The binder covers a largely helical surface of calcineurin subunit B from Tubulinosematidae, where hydrophobic side chains lie among charged ones. All structures and binding outcomes here come from prediction, not measurement.

Target sequence: MGNTTSDLTNDEIEDLTTWTTFTPKEIEVIFDRFNELDIRNNGYLSFTELMRLPEFHSNPLAPLFIREIERIVDYNNISFPHFLEILEIFSVRKDAKHRILFLFKVFDLNNENRLCKHVLRKIAFMIGSTDFYSVLKDYDLENKGYLNYKDFTKFYYNENVDEVLAFDYSKHIPKRKWLNFRELIRFLFGI

Starting binder, a 65-residue minibinder: DRERIRELFLEAAEAAVNGEPEERLEELRRLADEAVRRARAAGRRVRADGEQFDFAIRRYQPPSQ

Predicted starting complex, target first:
Amino acid sequence: MGNTTSDLTNDEIEDLTTWTTFTPKEIEVIFDRFNELDIRNNGYLSFTELMRLPEFHSNPLAPLFIREIERIVDYNNISFPHFLEILEIFSVRKDAKHRILFLFKVFDLNNENRLCKHVLRKIAFMIGSTDFYSVLKDYDLENKGYLNYKDFTKFYYNENVDEVLAFDYSKHIPKRKWLNFRELIRFLFGI
Amino acid sequence: DRERIRELFLEAAEAAVNGEPEERLEELRRLADEAVRRARAAGRRVRADGEQFDFAIRRYQPPSQ
């Protein structure tokens, strides 16, 4: 009766290392965190349990981040492989384009692949800041009235957003810091 | 291999979000299907398949698809 369903076997860890860029040690640490969040001990996280991450507290855009995570997972519950997939997006080992796509769709409130003036003003209202709206003028070089994905990509690199959003899971992870969403909001909006 | 498949998924996501023609997305799908088949023939486990590719692409297409 050794290996119970509450523990990962060495075979399961090796399988997960073939599917992700995480090392076995990283997978073990992340699994411990997953189990701490899984207070019902059923092997899955609800999005309510995911919201327990400190990075969503005092984050005015938390509902938008959660909405995009829900779209990526496309299930009501988050398995451990799904949890790894979510965290991997923000890993320094993954191409920054994954994070750019994620953040672009977070802001794409109307699902049009266009960050128009109305969308940017709505985001600015949600956070209590007007500085983000002025960014549109600098990166809408064709004067379209919106940022498309290519414009947003230039913004992302020119403002060094990846230095804030990417996370190194190979280092010691403080109990209260598994994602950089709170730091991202401070960086982008000054709050 | 798995790296090639991941590159194709990323390329397809960018093509979709940029509104590139369906012919381009279909080409990327065929390349991804071929890469998956080659990896499986070599005995490698592959997470992505054709249905997962199509679902990922729809994530980045506007609703008027």

Each mutant is compared with the template, the best design so far. Swapped residues belong to the binder, and the partners they touch belong to the target.

V17L/Y60Q alters Val17 in helix 1, which packs against Leu101, Phe104, Asn113 and Tyr149, and Tyr60 in helix 3, which rests on Leu101 and Lys105 and hydrogen-bonds through its backbone to Asn113. Owing to these swaps, the modelled complex weakens sharply. No reliable pose emerges. Leucine may crowd the valine's niche, or glutamine may cover Leu101 less well than a ring.

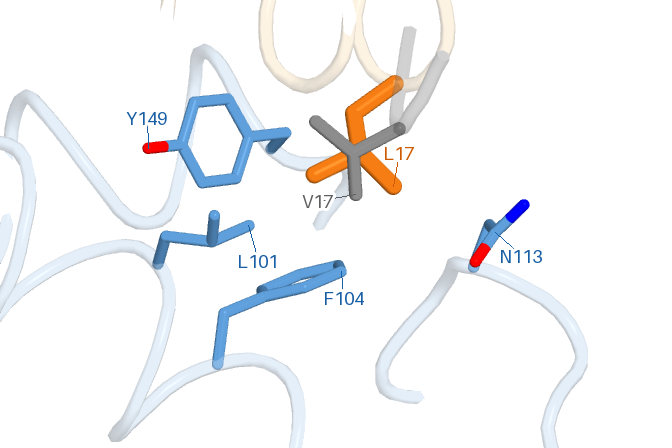
V17L is shown with target Leu101, Phe104, Asn113 and Tyr149, with the old side chain gray, the new one orange and target residues blue. Only one of the repeated predictions is pictured each time, with dashes for its possible hydrogen bonds; the description keeps to bonds found in a majority of the models.

In R6K/R59A/Q61L, Arg6 of helix 1 starts out bonded to the Trp19 backbone, near the like-charged Lys94. Arg59 of helix 3 lies against Ile72 and bonds through its backbone to Arg71, while loop residue Gln61 grazes Asn111. Predicted affinity goes down. The pose shifts: Lys6 keeps its bond and adds packing on Trp19, but Ala59 only brushes Ile72 and Leu61 finds no lasting partner. Shortening residue 59 may loosen helix 3.

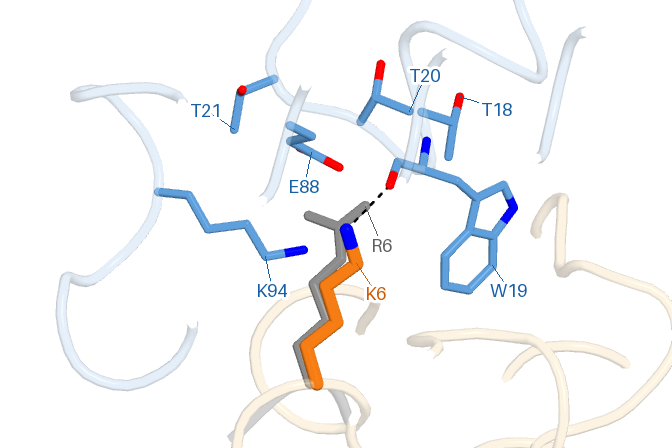
R6K is shown with target Thr18, Trp19, Glu88 and Lys94.

A16L/R59G replaces Ala16, which skims Asn113 from helix 1, and Arg59, the partner of Arg71 and Ile72. Predicted binding is far worse than the template's. The binder has no dependable placement. Glycine removes side-chain packing and tends to destabilize helices, though leucine's bulk could also contribute.

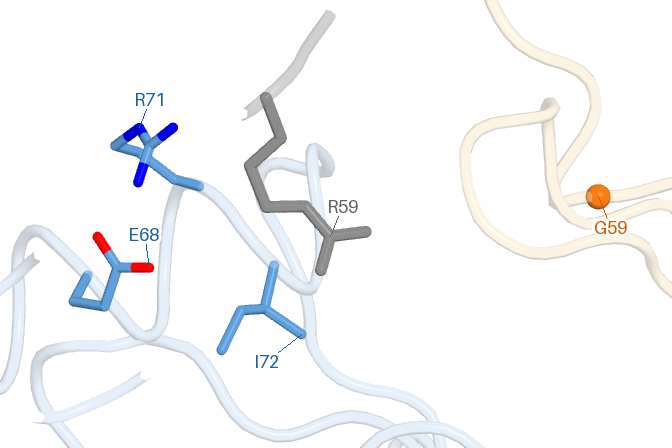
R59G, overlaid on the template's pose, is shown with target Glu68, Arg71 and Ile72.

R47K/R59Q changes Arg59 along with loop residue Arg47, which lies on Trp19 and forms a salt bridge with Glu85. Against the template, this mutant is predicted to be a better binder. Lys47 keeps both contacts, and Gln59 keeps the bond to Arg71 but not the Ile72 packing. Binder Phe55 gains Val73, while binder Glu14 loses Lys97. Removing a positive charge beside target Arg71 may help. Both swaps enter the template.

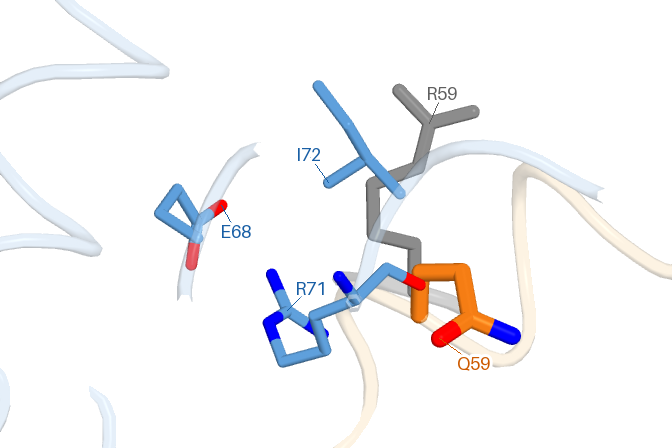
R59Q is shown with target Glu68, Arg71 and Ile72.

V46Y/K47I alters the loop, where Val46 grazes Trp19 and Lys47 touches Trp19 and Glu85. The modelled complex weakens greatly. No credible pose is found. Isoleucine cannot form a salt bridge, and tyrosine may be too large here.

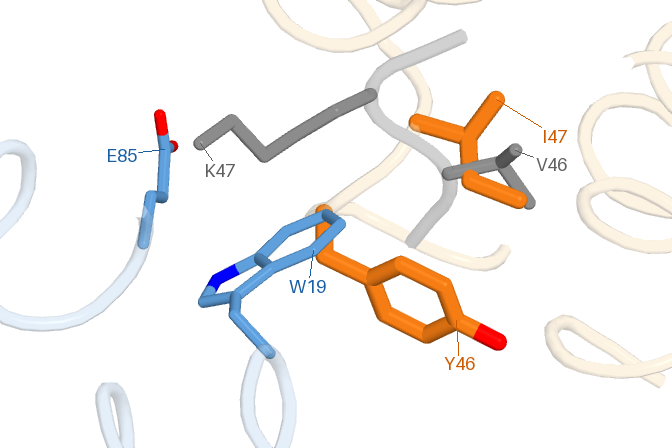
V46Y/K47I, overlaid on the template's pose, is shown with target Trp19 and Glu85.

R45P/K47R/Q59R restores both original arginines and replaces loop residue Arg45, which pairs with Asp15 and leans on Trp19. Predicted affinity falls. Pro45 touches Thr18 instead, Arg47 retains Trp19 and Glu85, and Arg59 regains Ile72 as binder Phe55 leaves Ile72 and Val73. The lost Asp15 salt bridge and reduced phenylalanine packing are both plausible costs.

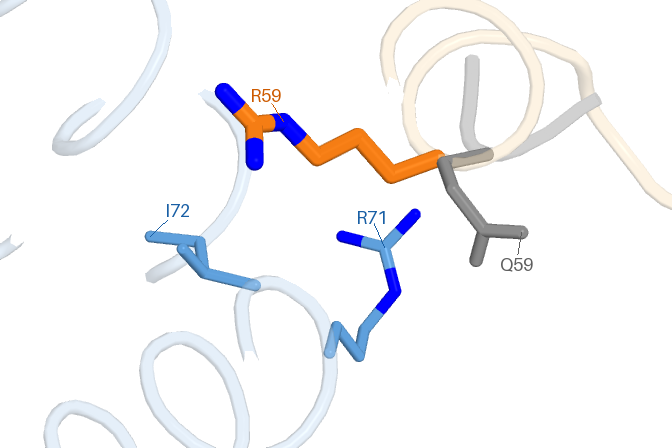
Q59R is shown with target Arg71 and Ile72.

L10Q/Q59D replaces Leu10 of helix 1, which rests against Lys97 and His98, and Gln59, bonded to Arg71. Computed binding is much worse than the template's. The pose becomes uncertain. Glutamine is a polar substitute for leucine's packing surface, and the short aspartate is a poor helix former.

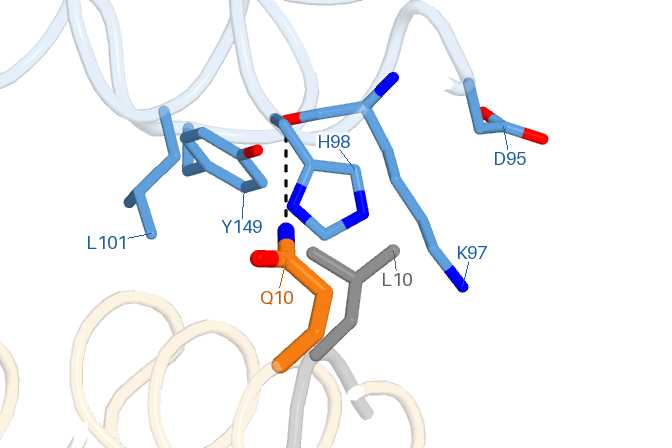
L10Q is shown with target Lys97, His98, Leu101 and Tyr149.

K47G/Q59A trims the side chains at two contact points, Lys47 on Trp19 and Glu85, and Gln59 at Arg71. The mutant is predicted to be a far poorer binder. In a shifted pose, Gly47 hardly reaches its partners and Ala59 has no stable contact. Binder Tyr60 also loses its bond to Asn113. Long side chains at these sites probably help seat the binder.

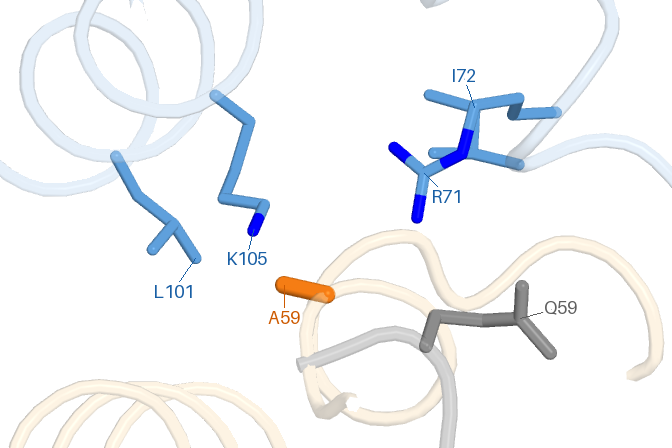
Q59A is shown with target Arg71, Ile72, Leu101 and Lys105.

N18W/Q59W/Y60W puts tryptophan in place of Asn18, which touches Lys150 from helix 1, Gln59 at Arg71, and Tyr60 on Leu101 and Lys105. With these swaps, the modelled complex weakens markedly. No convincing pose remains, perhaps because the large rings cannot all be accommodated.

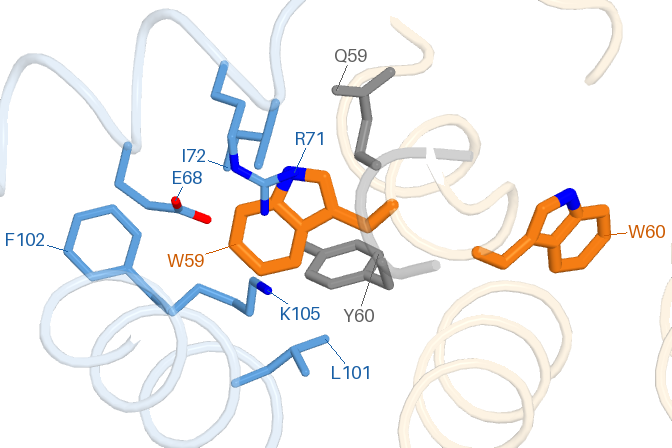
Y60W and Q59W, overlaid on the template's pose, are shown with target Arg71, Ile72, Leu101 and Lys105.

V17R/K47L replaces Val17, nestled against Leu101, Phe104, Asn113 and Tyr149, and Lys47, the partner of Trp19 and Glu85. Predicted affinity drops steeply. The binder is not reliably docked. Arginine brings length and charge to a mostly hydrophobic niche, while leucine removes the charge facing Glu85, and either could be responsible.

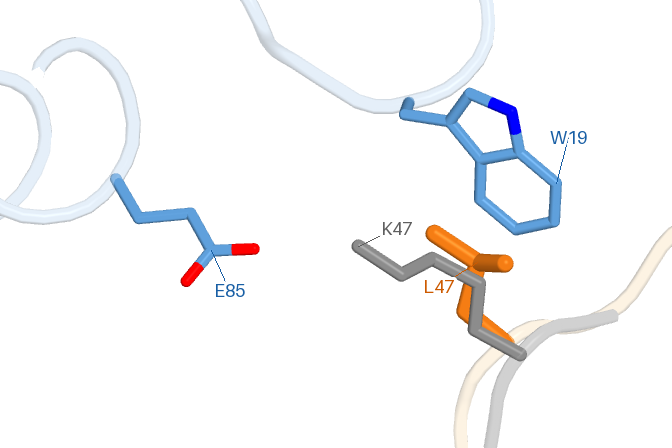
K47L, overlaid on the template's pose, is shown with target Trp19 and Glu85.

L10V/F55W shrinks Leu10, on Lys97 and His98, and enlarges Phe55 of helix 3, on Ile72, Val73 and Asp74. Predicted binding is worse than the template's. Both new residues keep those partners and binder Glu14 regains Lys97, but binder Val17 loses Leu101. That loss, or valine's lower helix propensity, may explain the decline.

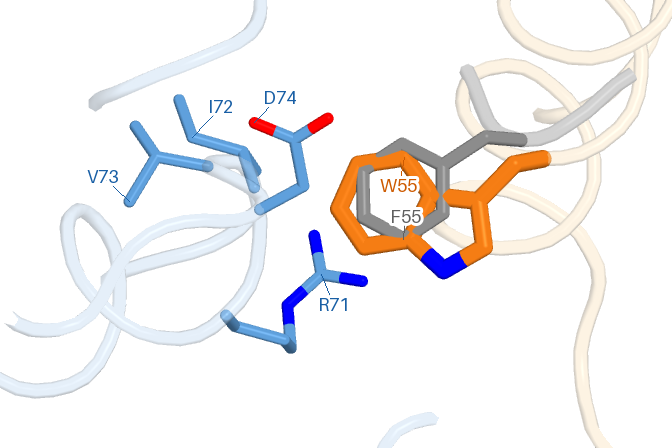
F55W is shown with target Arg71, Ile72, Val73 and Asp74.

R6K/E14Q changes two helix 1 residues: Arg6, bonded to the Trp19 backbone, and Glu14, which packs against Tyr149 and hydrogen-bonds to it. Against the template, the mutant is predicted to be a much poorer binder. It has no trustworthy pose. Since lysine at position 6 preserved the Trp19 bond earlier, suspicion falls on losing the glutamate's charge near target Lys97.

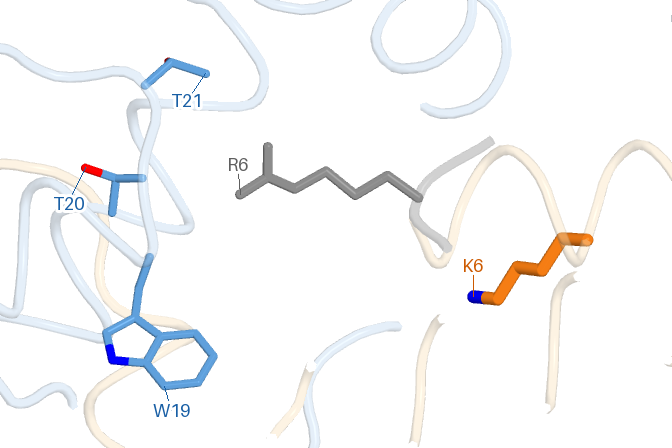
R6K, overlaid on the template's pose, is shown with target Trp19, Thr20 and Thr21.

R2S/R6K/K47R alters Arg2 of helix 1, which touches Thr18 and bonds to its backbone, together with Arg6 at Trp19 and Lys47 at Trp19 and Glu85. Owing to these swaps, the modelled complex strengthens. Ser2 bonds to the backbones of Thr18 and Trp19, and Lys6 keeps its bond and adds a salt bridge to Glu88. Arg47 trades Glu85 for Pro81. All three pack on Trp19, as do binder Val46 and Ala48, so closer enclosure of that ring is a likely benefit. All three swaps are carried forward.

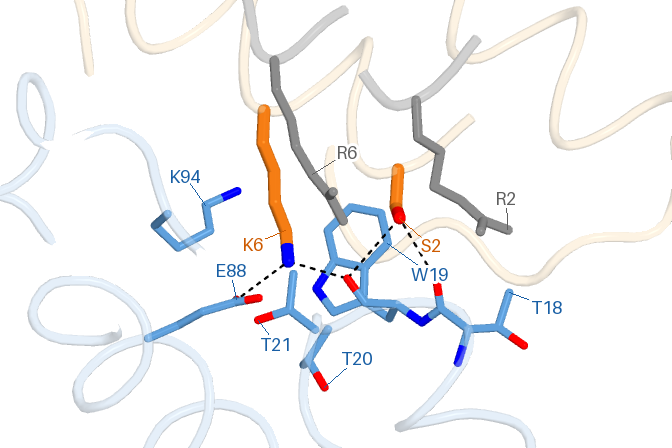
R6K and R2S are shown with target Thr18, Trp19, Glu88 and Lys94.

E14Q/Q52F/Y60F replaces Glu14 at Tyr149, Gln52 of helix 3, which brushes Asp74, and Tyr60 on Leu101 and Lys105. Predicted affinity goes down sharply. No pose is well supported. The recurrence of E14Q suggests that the carboxylate matters, although the added ring and the missing tyrosine hydroxyl cannot be ruled out.

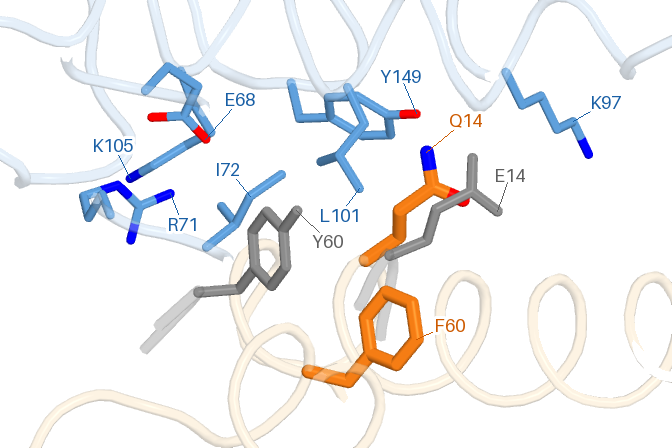
Y60F and E14Q, overlaid on the template's pose, are shown with target Lys97, Leu101, Lys105 and Tyr149.

N18Q/A56L lengthens Asn18, which touches Lys150, and Ala56 of helix 3, which has no regular partner. Computed binding is better than the template's. Gln18 packs on Tyr149, while Leu56 only skims Ile72. Binder Val17 gains a bond from its backbone to Asn113, and binder Tyr60 reaches Ile72. The benefit may come from slightly better seating of both helices. This mutant becomes the template.

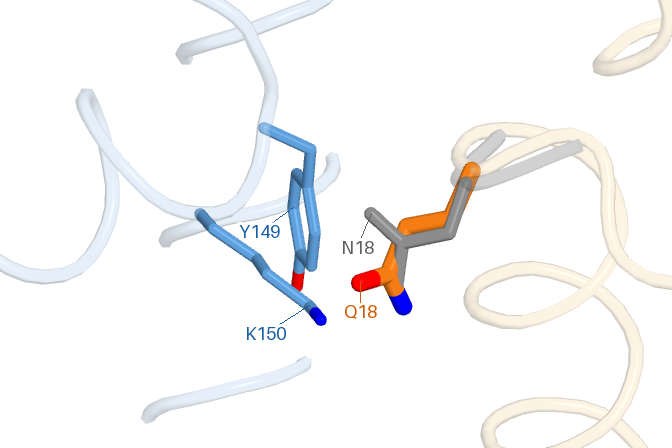
N18Q is shown with target Tyr149 and Lys150.

E20G/Q59W replaces loop residue Glu20, which has no consistent contact, and Gln59, now against Arg71 and Ile72. The mutant is predicted to be a far poorer binder. Gly20 remains unengaged, while Trp59 meets Ile72, Ile86, Ile89 and Phe102 and bonds through its backbone to Lys105. The pose shifts, parting binder Lys6 from its Trp19 packing and binder Val17 from Phe104. The new ring's hydrophobic contacts seem to come at the expense of helix 1.

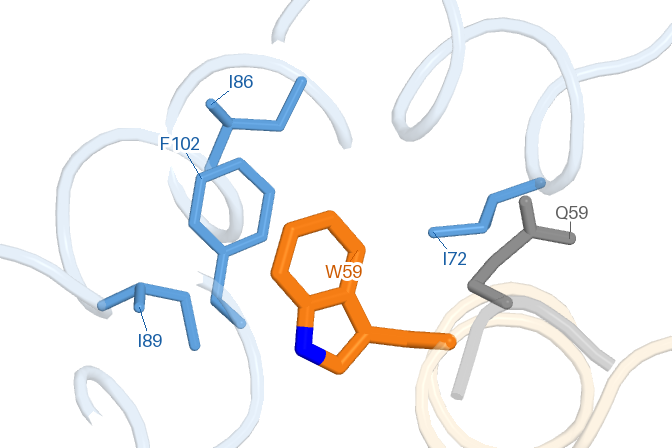
Q59W, with the old binder overlaid on the new pose, is shown with target Ile72, Ile86, Ile89 and Phe102.

The best design carries R2S/R6K/N18Q/A56L/R59Q. It has a confidently modelled interface and is predicted to bind far better than the starting binder.

Final sequence: DSERIKELFLEAAEAAVQGEPEERLEELRRLADEAVRRARAAGRRVRADGEQFDFLIRQYQPPSQ

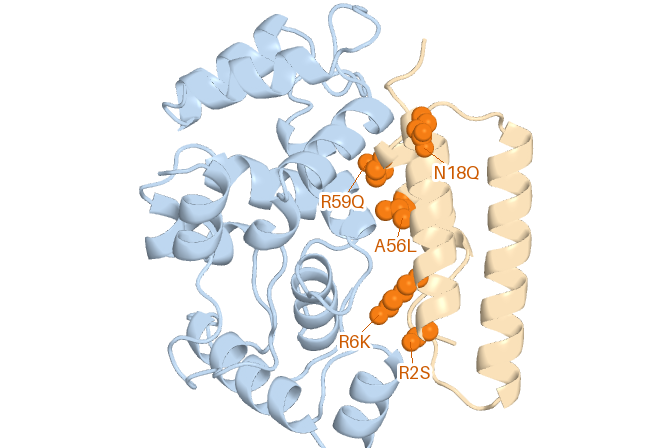
The whole final complex is shown with the target pale blue, the binder pale orange and the side chains that differ from the start as orange spheres.

Because every mutant combines swaps, individual preferences remain inferences. The predictions favor surrounding target Trp19, with serine at binder position 2, lysine at 6 reaching Glu88, and a long basic residue at 47 near Asp15 or Glu85. Along helix 1, they favor leucine at 10 against Lys97 and His98, glutamate at 14 and glutamine at 18 against Tyr149, and compact valine at 17 against Leu101 and Phe104. On helix 3, they favor phenylalanine at 55, leucine at 56 and neutral glutamine at 59 around Ile72, with tyrosine at 60 covering Leu101 and Lys105. They disfavor combinations that enlarge residue 17, remove the charge at 14, 45 or 47, replace Tyr60, or put a short side chain or tryptophan at 59.